# Substitutions in a nanobody against phosphohexomutase

The target was phosphohexomutase from Staphylococcus simiae.

Target sequence: MDIQLYLLKLLLQYNQKNPNVTPKEYNYQGQKFTEFVSNEFFTVYKLKVDGKFGYIKPNVYCLVSVIDGNGSVTIDNEKYNIEKGQHFILTNDDKTITFKGDIELIVSYA

Starting nanobody, numbered sequentially along the chain: EVQLVESGGGLVQAGGSLRLSCAASGRTFSRYDFGWFRQAPGKERTFVARIAHILGALYYADSVKGRFTISRDNAKNTVYLQMNSLKPEDTAIYYCAALEGGEDSDDFDYWGQGTQVTVSS

Predicted complex (target, then binder):
Amino acid sequence: MDIQLYLLKLLLQYNQKNPNVTPKEYNYQGQKFTEFVSNEFFTVYKLKVDGKFGYIKPNVYCLVSVIDGNGSVTIDNEKYNIEKGQHFILTNDDKTITFKGDIELIVSYA
Amino acid sequence: EVQLVESGGGLVQAGGSLRLSCAASGRTFSRYDFGWFRQAPGKERTFVARIAHILGALYYADSVKGRFTISRDNAKNTVYLQMNSLKPEDTAIYYCAALEGGEDSDDFDYWGQGTQVTVSS
Repeated sequence: MDIQLYLLKLLLQYNQKNPNVTPKEYNYQGQKFTEFVSNEFFTVYKLKVDGKFGYIKPNVYCLVSVIDGNGSVTIDNEKYNIEKGQHFILTNDDKTITFKGDIELIVSYA
Repeated sequence: EVQLVESGGGLVQAGGSLRLSCAASGRTFSRYDFGWFRQAPGKERTFVARIAHILGALYYADSVKGRFTISRDNAKNTVYLQMNSLKPEDTAIYYCAALEGGEDSDDFDYWGQGTQVTVSS
């Protein structure tokens, strides 16, 4: 079982048991984000990319899972094709991140 | 509501470095966007850097990109601005600002009192 999917399942079960803790939804730069948790220990989002989404990443490791669709990720000018079922890590040193395509991602970091 | 207090300003020679700190009070620190702005004498306040709540995404003004780094420490409720390769045109009062997270707005709601940075030739 992918560790990000396992963590997502645990967080969803936690939210169901704690009615005062619900996922928050954001529309940020034209993309939909579902925030499952953001606390002092870790943060987990679902991001639905519609076309293109880019940002400058802070100095954190991010775990990324592609849960639907396909497209690409460009990491500091290096492009990688990605598709459903793939998992990868964005390292501390990876700065400029651009996703292209119609894809759904789980992104987590501490 | 959040209160912001800047520190770390001072006098530095061109080419030098300074790190500004912004202490934030409030239990919702992790859900705020934070920004740094600066105001040079006789000029309007301009954007310097922003760290968003969403993904911790970073934004920089073109004039500081590659030289300045914004960061945050949620355990210490503190936002930092690391300023490297300083130039005399970086001389300004630097303000920390906060906006409740998830907003694309450029209008920040809470502001600190500012800290002076002076870069000599």

Every structure and every effect on binding here came from a computational prediction, and none was measured.

## 1. Positions 56 and 59

The first design put aspartate in place of Gly56 and arginine in place of Tyr59, both in the nanobody's CDR2 loop. Predicted target engagement improved over the start.

Gly56 had only grazed the target, whereas Asp56 rested against target Pro58, and binder Ala57 gained packing with target Tyr28. Tyr59 had hydrogen bonded to target Tyr28 and Gln29, while Arg59 found no lasting partner. The new packing may have outweighed those lost bonds. Both substitutions were carried forward.

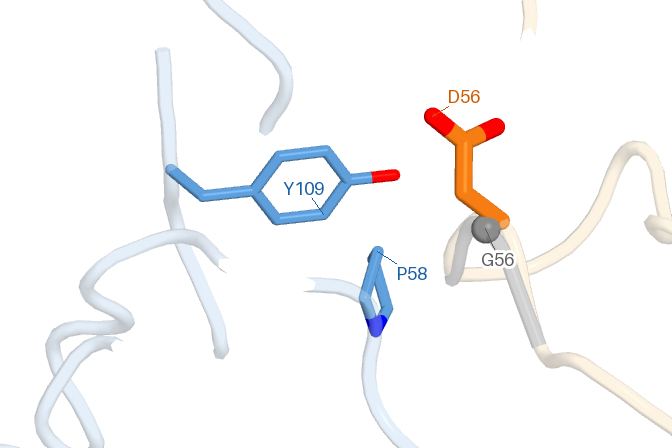
Aspartate in place of Gly56 near target Pro58 and Tyr109, with the old side chain gray, the new one orange and target residues blue. These views use one predicted model apiece and draw its polar contacts as dashes; the description keeps to bonds found in a majority of the models.

## 2. Positions 56 and 58

Next came glycine in place of Asp56 and methionine in place of Leu58. Against the best design so far, the computed call on binding was unfavorable.

Glycine gave up the packing with target Pro58. Met58 kept leucine's main-chain hydrogen bond to target Ile56 and its contacts with Ile56 and Pro58, but lost Lys57. Either loss could have mattered.

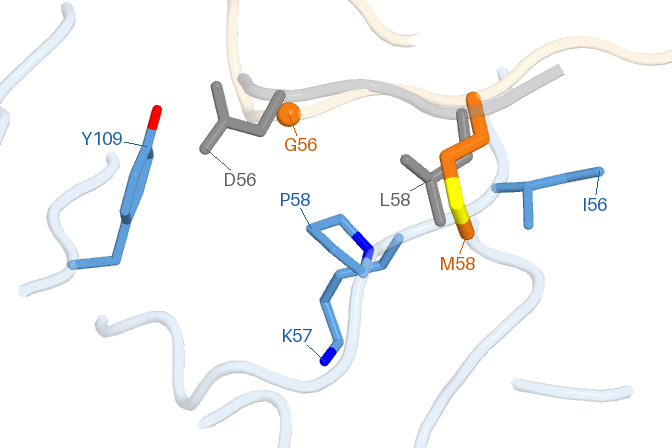
Methionine in place of Leu58 and glycine in place of Asp56, with target Ile56, Lys57 and Pro58.

## 3. Positions 54 and 101

Phenylalanine in place of Ile54, with serine in place of Gly101, was predicted to reduce affinity.

Phe54 met the same aromatic cluster as isoleucine: target Tyr26, Tyr28, Phe33 and Tyr45. Position 101 stayed marginal. However, binder His53, Ala57 and Leu58 lost packing with target Tyr26, Tyr28 and Lys57, respectively, so the larger ring may have nudged its loop neighbors away.

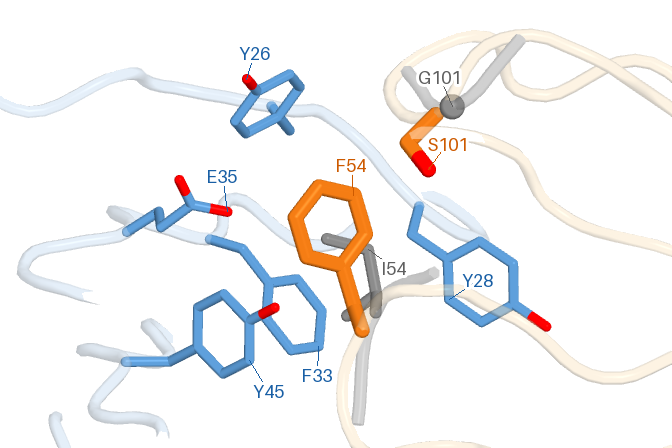
Phenylalanine in place of Ile54 and serine in place of Gly101, with target Tyr26, Tyr28, Phe33 and Tyr45.

## 4. Positions 57 and 58

With valine in place of Ala57 and arginine in place of Leu58, predicted engagement fell far below the best design so far.

Ala57 had fitted against target Tyr28 and Tyr55, and Leu58 along target Ile56 to Pro58. The variant could not be placed reliably. Valine may have crowded the rings, or arginine may have been repelled by target Lys57.

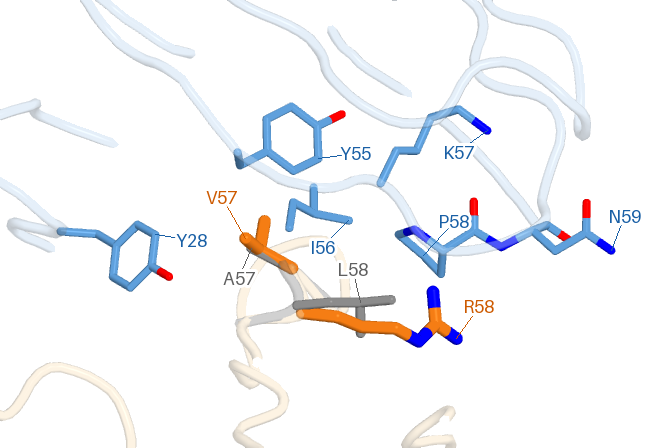
Valine in place of Ala57 and arginine in place of Leu58, overlaid on the earlier pose near target Tyr28, Tyr55 and Lys57.

## 5. Positions 55 and 57

Isoleucine in place of Leu55 and arginine in place of Ala57 were evaluated together, and the binding prediction was strongly unfavorable.

Leu55 had nestled among target Phe33, Tyr45, Phe53, Tyr55 and Val107. Isoleucine branches closer to the backbone, and arginine needs far more room than alanine. Either might have spoiled the fit, but no dependable complex emerged to tell us.

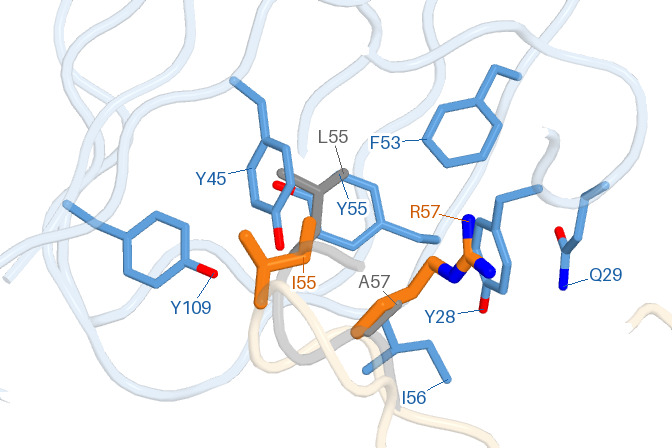
Isoleucine in place of Leu55 and arginine in place of Ala57, overlaid on the earlier pose near target Tyr28, Phe53 and Tyr55.

## 6. Positions 57 and 102

Tryptophan in place of Ala57, with phenylalanine in place of Gly102, was modelled as sharply reducing affinity.

Ala57 had touched target Tyr28 and Tyr55, while Gly102 in CDR3 had skimmed target Tyr26 and Asn27. With large rings at both sites, the binding geometry became uncertain. Again we might suspect limited room at 57, although it never changed alone.

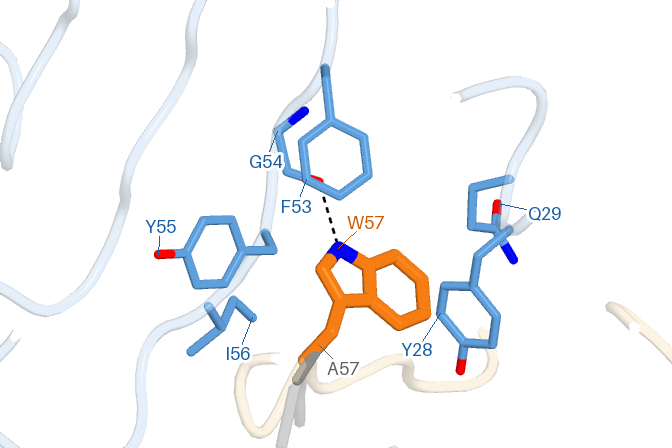
Tryptophan in place of Ala57, with target Tyr28, Phe53 and Tyr55.

## 7. Positions 31 and 55

This design had proline in place of Arg31 and phenylalanine in place of Leu55. Computed engagement was greatly reduced.

Arg31, in CDR1, had sat near the like charge of target Lys24, and Leu55 in the target's aromatic pocket. Proline removes that charge but constrains the backbone, while phenylalanine adds bulk. Without a trustworthy structure, the contacts could not separate these effects.

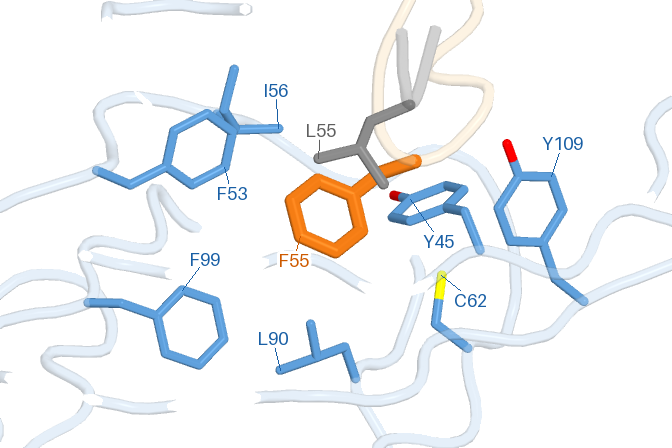
Phenylalanine in place of Leu55, with target Tyr45, Phe53 and Tyr109.

## 8. Positions 101 and 104

For proline in place of Gly101 and isoleucine in place of Asp104, the computed call on binding was highly unfavorable.

Gly101 had only brushed target Tyr26, but Asp104 had hydrogen bonded to the backbone of target Gln29. An isoleucine side chain cannot make that bond, and proline could have distorted CDR3. The nanobody's placement was left unresolved.

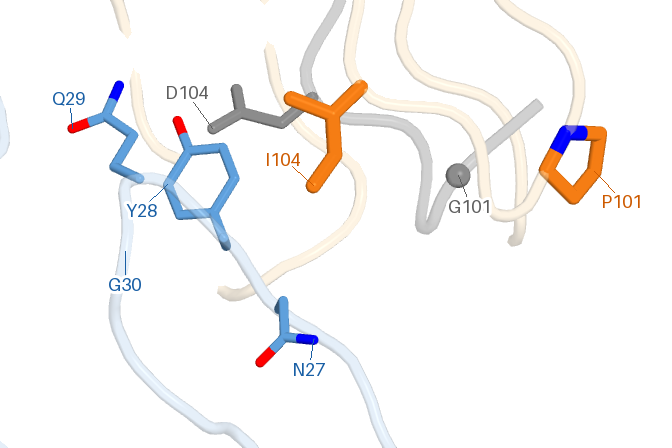
Proline in place of Gly101 and isoleucine in place of Asp104, overlaid on the earlier pose near target Tyr28 and Gln29.

## 9. Positions 55 and 104

Isoleucine in place of Leu55, with glutamate in place of Asp104, was predicted to lower affinity severely.

Notice that both substitutions preserved chemical character, yet no convincing complex resulted. Different branching may have suited the target's aromatic pocket poorly, or the longer acid may have missed the backbone of target Gln29.

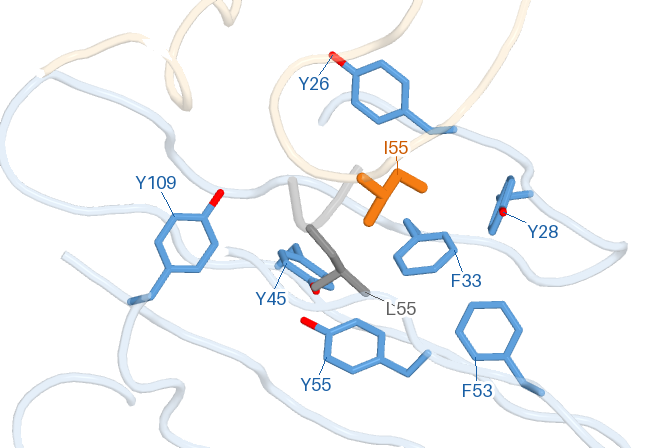
Isoleucine in place of Leu55, with target Phe33, Tyr45, Phe53 and Tyr55.

## 10. Positions 53 and 55

With leucine in place of His53 and phenylalanine in place of Leu55, predicted engagement improved over the best design so far.

Phe55 kept leucine's pocket contacts, reached target Leu47 as well, and made a backbone hydrogen bond to target Tyr109. Leu53 still lay against target Tyr26 but gave up histidine's hydrogen bonds to target Tyr26, Glu35 and Tyr45. Meanwhile, binder Arg31 gained a hydrogen bond to that Tyr26 and a salt bridge with Glu35. Target Tyr28 lost packing from binder Ala52 and Ala57 and gained it from Asp104.

A fuller pocket and new polar contacts plausibly repaid the losses. Phe55 had also appeared in design 7, which suggests that its companion residues mattered. Both substitutions were carried forward.

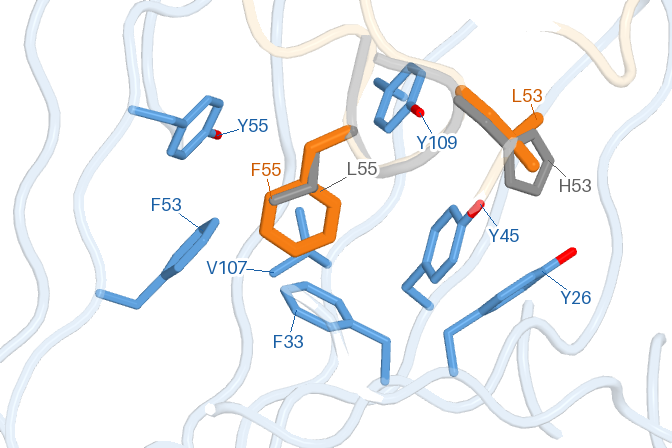
Leucine in place of His53 and phenylalanine in place of Leu55, with target Tyr26, Phe33, Tyr45, Phe53 and Tyr109.

## 11. Positions 55 and 59

Leucine in place of Phe55 and tyrosine in place of Arg59 were evaluated next, and the binding prediction was very unfavorable.

Both restored starting residues, yet the variant had no reliable placement. Arg59 had lacked a steady partner, so losing the ring that reached target Leu47 seems the simpler explanation. Perhaps Leu55 was adequate only alongside His53.

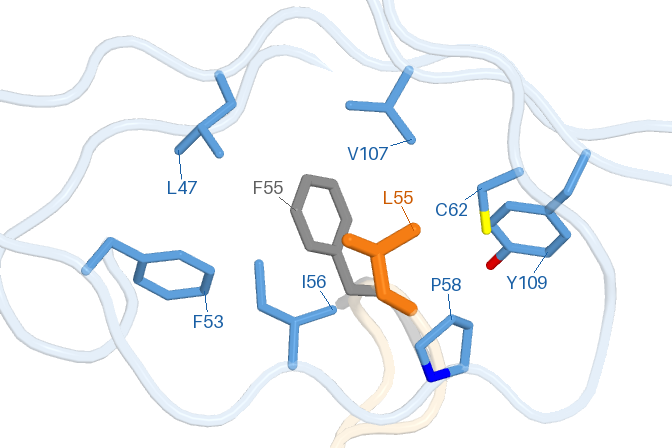
Leucine in place of Phe55, with target Leu47, Phe53 and Val107.

## 12. Positions 55 and 56

Alanine in place of Phe55, with glutamate in place of Asp56, brought a large drop in predicted affinity.

The modelled complex was too uncertain to read. Still, a methyl group could hardly fill the hydrophobic pocket as a phenyl ring had, and the longer acid may also have disturbed packing against target Pro58.

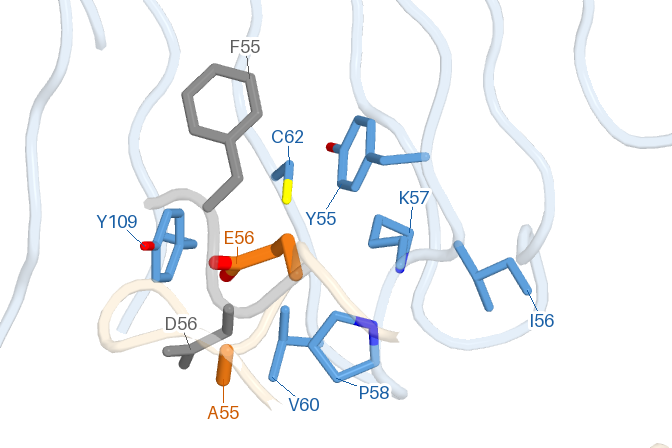
Alanine in place of Phe55 and glutamate in place of Asp56, overlaid on the earlier pose near target Tyr55, Pro58 and Tyr109.

## 13. Positions 53 and 56

Then came methionine in place of Leu53 and asparagine in place of Asp56. Computed engagement rose above the best design so far.

Met53 lay against target Tyr26 and Asn56 against target Pro58, just as their predecessors had, while binder Leu58 lost its packing with target Lys57. These contacts did not explain the gain, though methionine's flexibility or the removal of a charge may have helped. Both substitutions were carried forward.

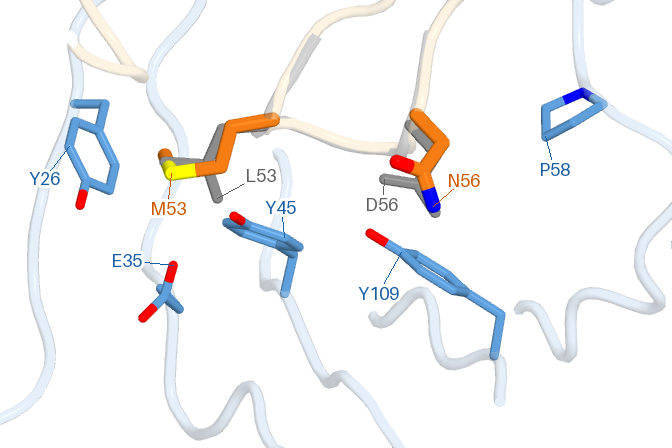
Methionine in place of Leu53 and asparagine in place of Asp56, with target Tyr26, Glu35 and Pro58.

## 14. Positions 33 and 103

For glutamate in place of Asp33 and aspartate in place of Glu103, the computed call on binding was strongly unfavorable.

Binder position 33 still only grazed target Tyr28, and position 103 moved its faint contact from target Tyr28 to Asn27. Binder Ala52 even gained packing with Tyr28. Nothing in these contacts accounted for so large a decline.

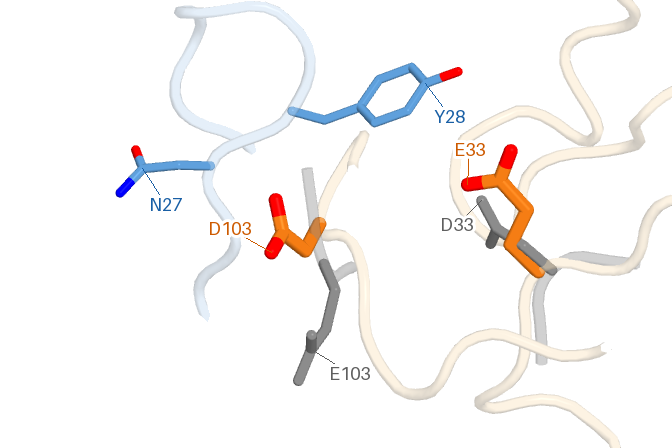
Glutamate in place of Asp33 and aspartate in place of Glu103, with target Asn27 and Tyr28.

## 15. Positions 58 and 101

Tryptophan in place of Leu58, with glutamine in place of Gly101, was predicted to weaken affinity greatly.

Leu58 had paired its backbone with target Ile56 and packed against Ile56 and Pro58. The bulky indole may have upset that pairing, or CDR3 may have needed glycine's flexibility near target Tyr26. No credible arrangement emerged to decide between them.

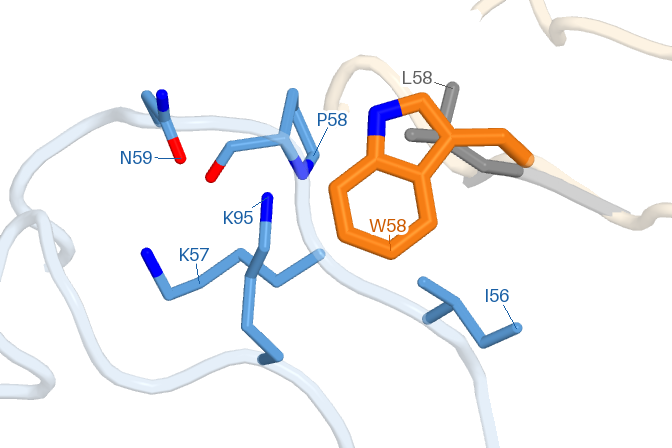
Tryptophan in place of Leu58, overlaid on the earlier pose near target Ile56, Lys57 and Pro58.

## 16. Positions 50 and 54

With serine in place of Arg50 and proline in place of Ile54, predicted engagement fell steeply.

Arg50 had made only glancing contact with target Tyr28, whereas Ile54 had sat within the aromatic cluster. Proline could have both reduced that packing and bent CDR2, although the new contacts could not be established.

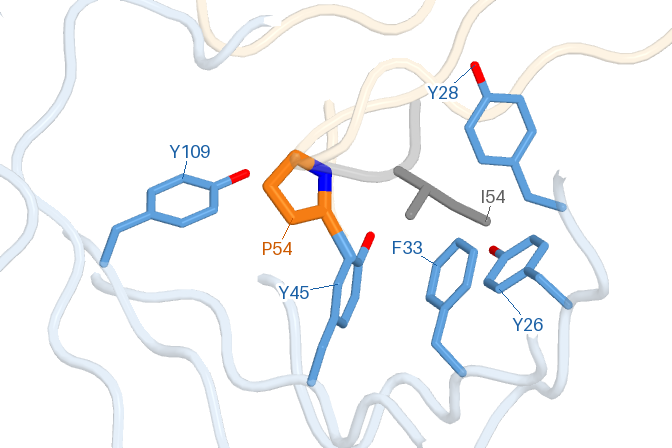
Proline in place of Ile54, with target Tyr26, Tyr28, Phe33 and Tyr45.

## 17. Positions 54 and 59

Tryptophan in place of Ile54 and leucine in place of Arg59 were evaluated together, and the binding prediction was highly unfavorable.

Arg59 had scarcely reached target Gln29, so suspicion falls on position 54. As with phenylalanine earlier, a ring may have been too large for the space among the target's aromatics. This time, even the nanobody's position was in doubt.

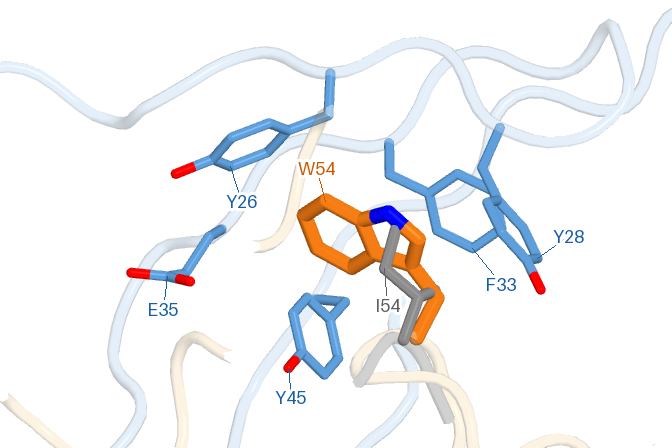
Tryptophan in place of Ile54, with target Tyr26, Tyr28, Phe33 and Tyr45.

## 18. Positions 57 and 102

Glycine in place of Ala57, with threonine in place of Gly102, was modelled as greatly reducing affinity.

Position 57 lost its packing against target Tyr55, Thr102 made only light contacts, and the nanobody shifted. Binder Asp33 now engaged target Tyr28 and binder Arg50 met target Ile56, but binder Arg31 lost its bonds to target Tyr26 and Glu35. Alanine's methyl group may have helped hold the loop in register.

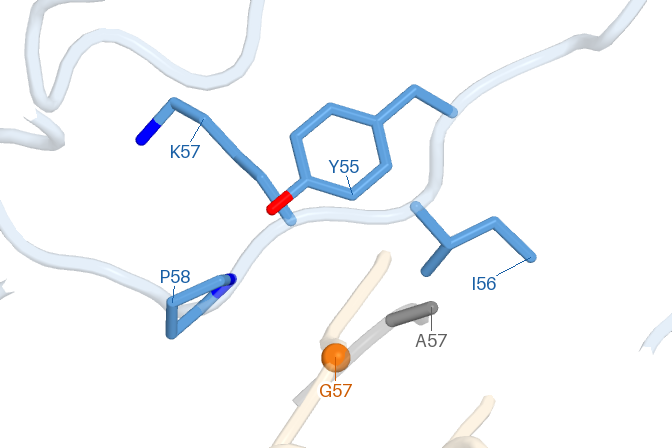
Glycine in place of Ala57, with target Tyr55, Ile56, Lys57 and Pro58.

## What the predictions favored

The best design overall was design 13, predicted to bind far better than the start. It carried Met53, Phe55, Asn56 and Arg59 as its substitutions.

Final sequence: EVQLVESGGGLVQAGGSLRLSCAASGRTFSRYDFGWFRQAPGKERTFVARIAMIFNALRYADSVKGRFTISRDNAKNTVYLQMNSLKPEDTAIYYCAALEGGEDSDDFDYWGQGTQVTVSS

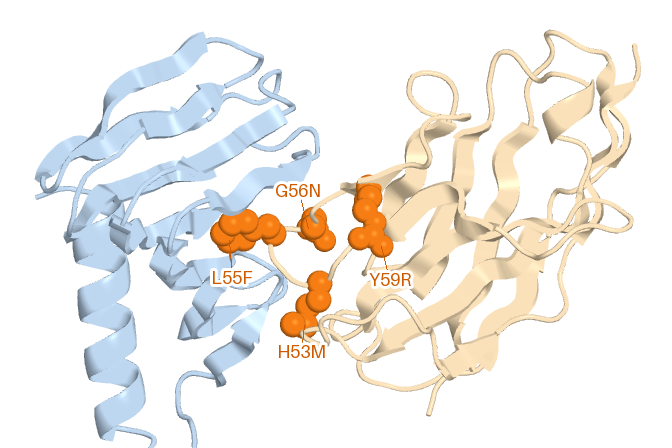
The whole final complex, with the target pale blue, the binder pale orange and side chains that differ from the start as orange spheres.

So what did this target want? Substitutions came in pairs, so preferences at single positions remain inferences. The predictions favored a largely hydrophobic CDR2 laid across the target's aromatic strands. Binder Phe55 filled the pocket reaching target Leu47, compact Ile54 fitted the neighboring aromatic cluster, and flexible Met53 covered target Tyr26. Further along, binder Asn56 rested on target Pro58, small Ala57 met target Tyr55, and Leu58 combined aliphatic packing with a backbone bond to target Ile56.

Around that core, the predictions favored polar anchors: binder Arg31 for target Glu35 and Tyr26, and binder Asp104 for the backbone of target Gln29. Position 59 needed no steady contact. They disfavored designs with aromatic rings or proline at 54, isoleucine or alanine at 55, any tested replacement for Ala57 or Leu58, or the loss of the CDR3 glycines at 101 and 102. Even swaps between similar acids accompanied large predicted losses, so matching chemistry without matching shape looked like a risk to avoid.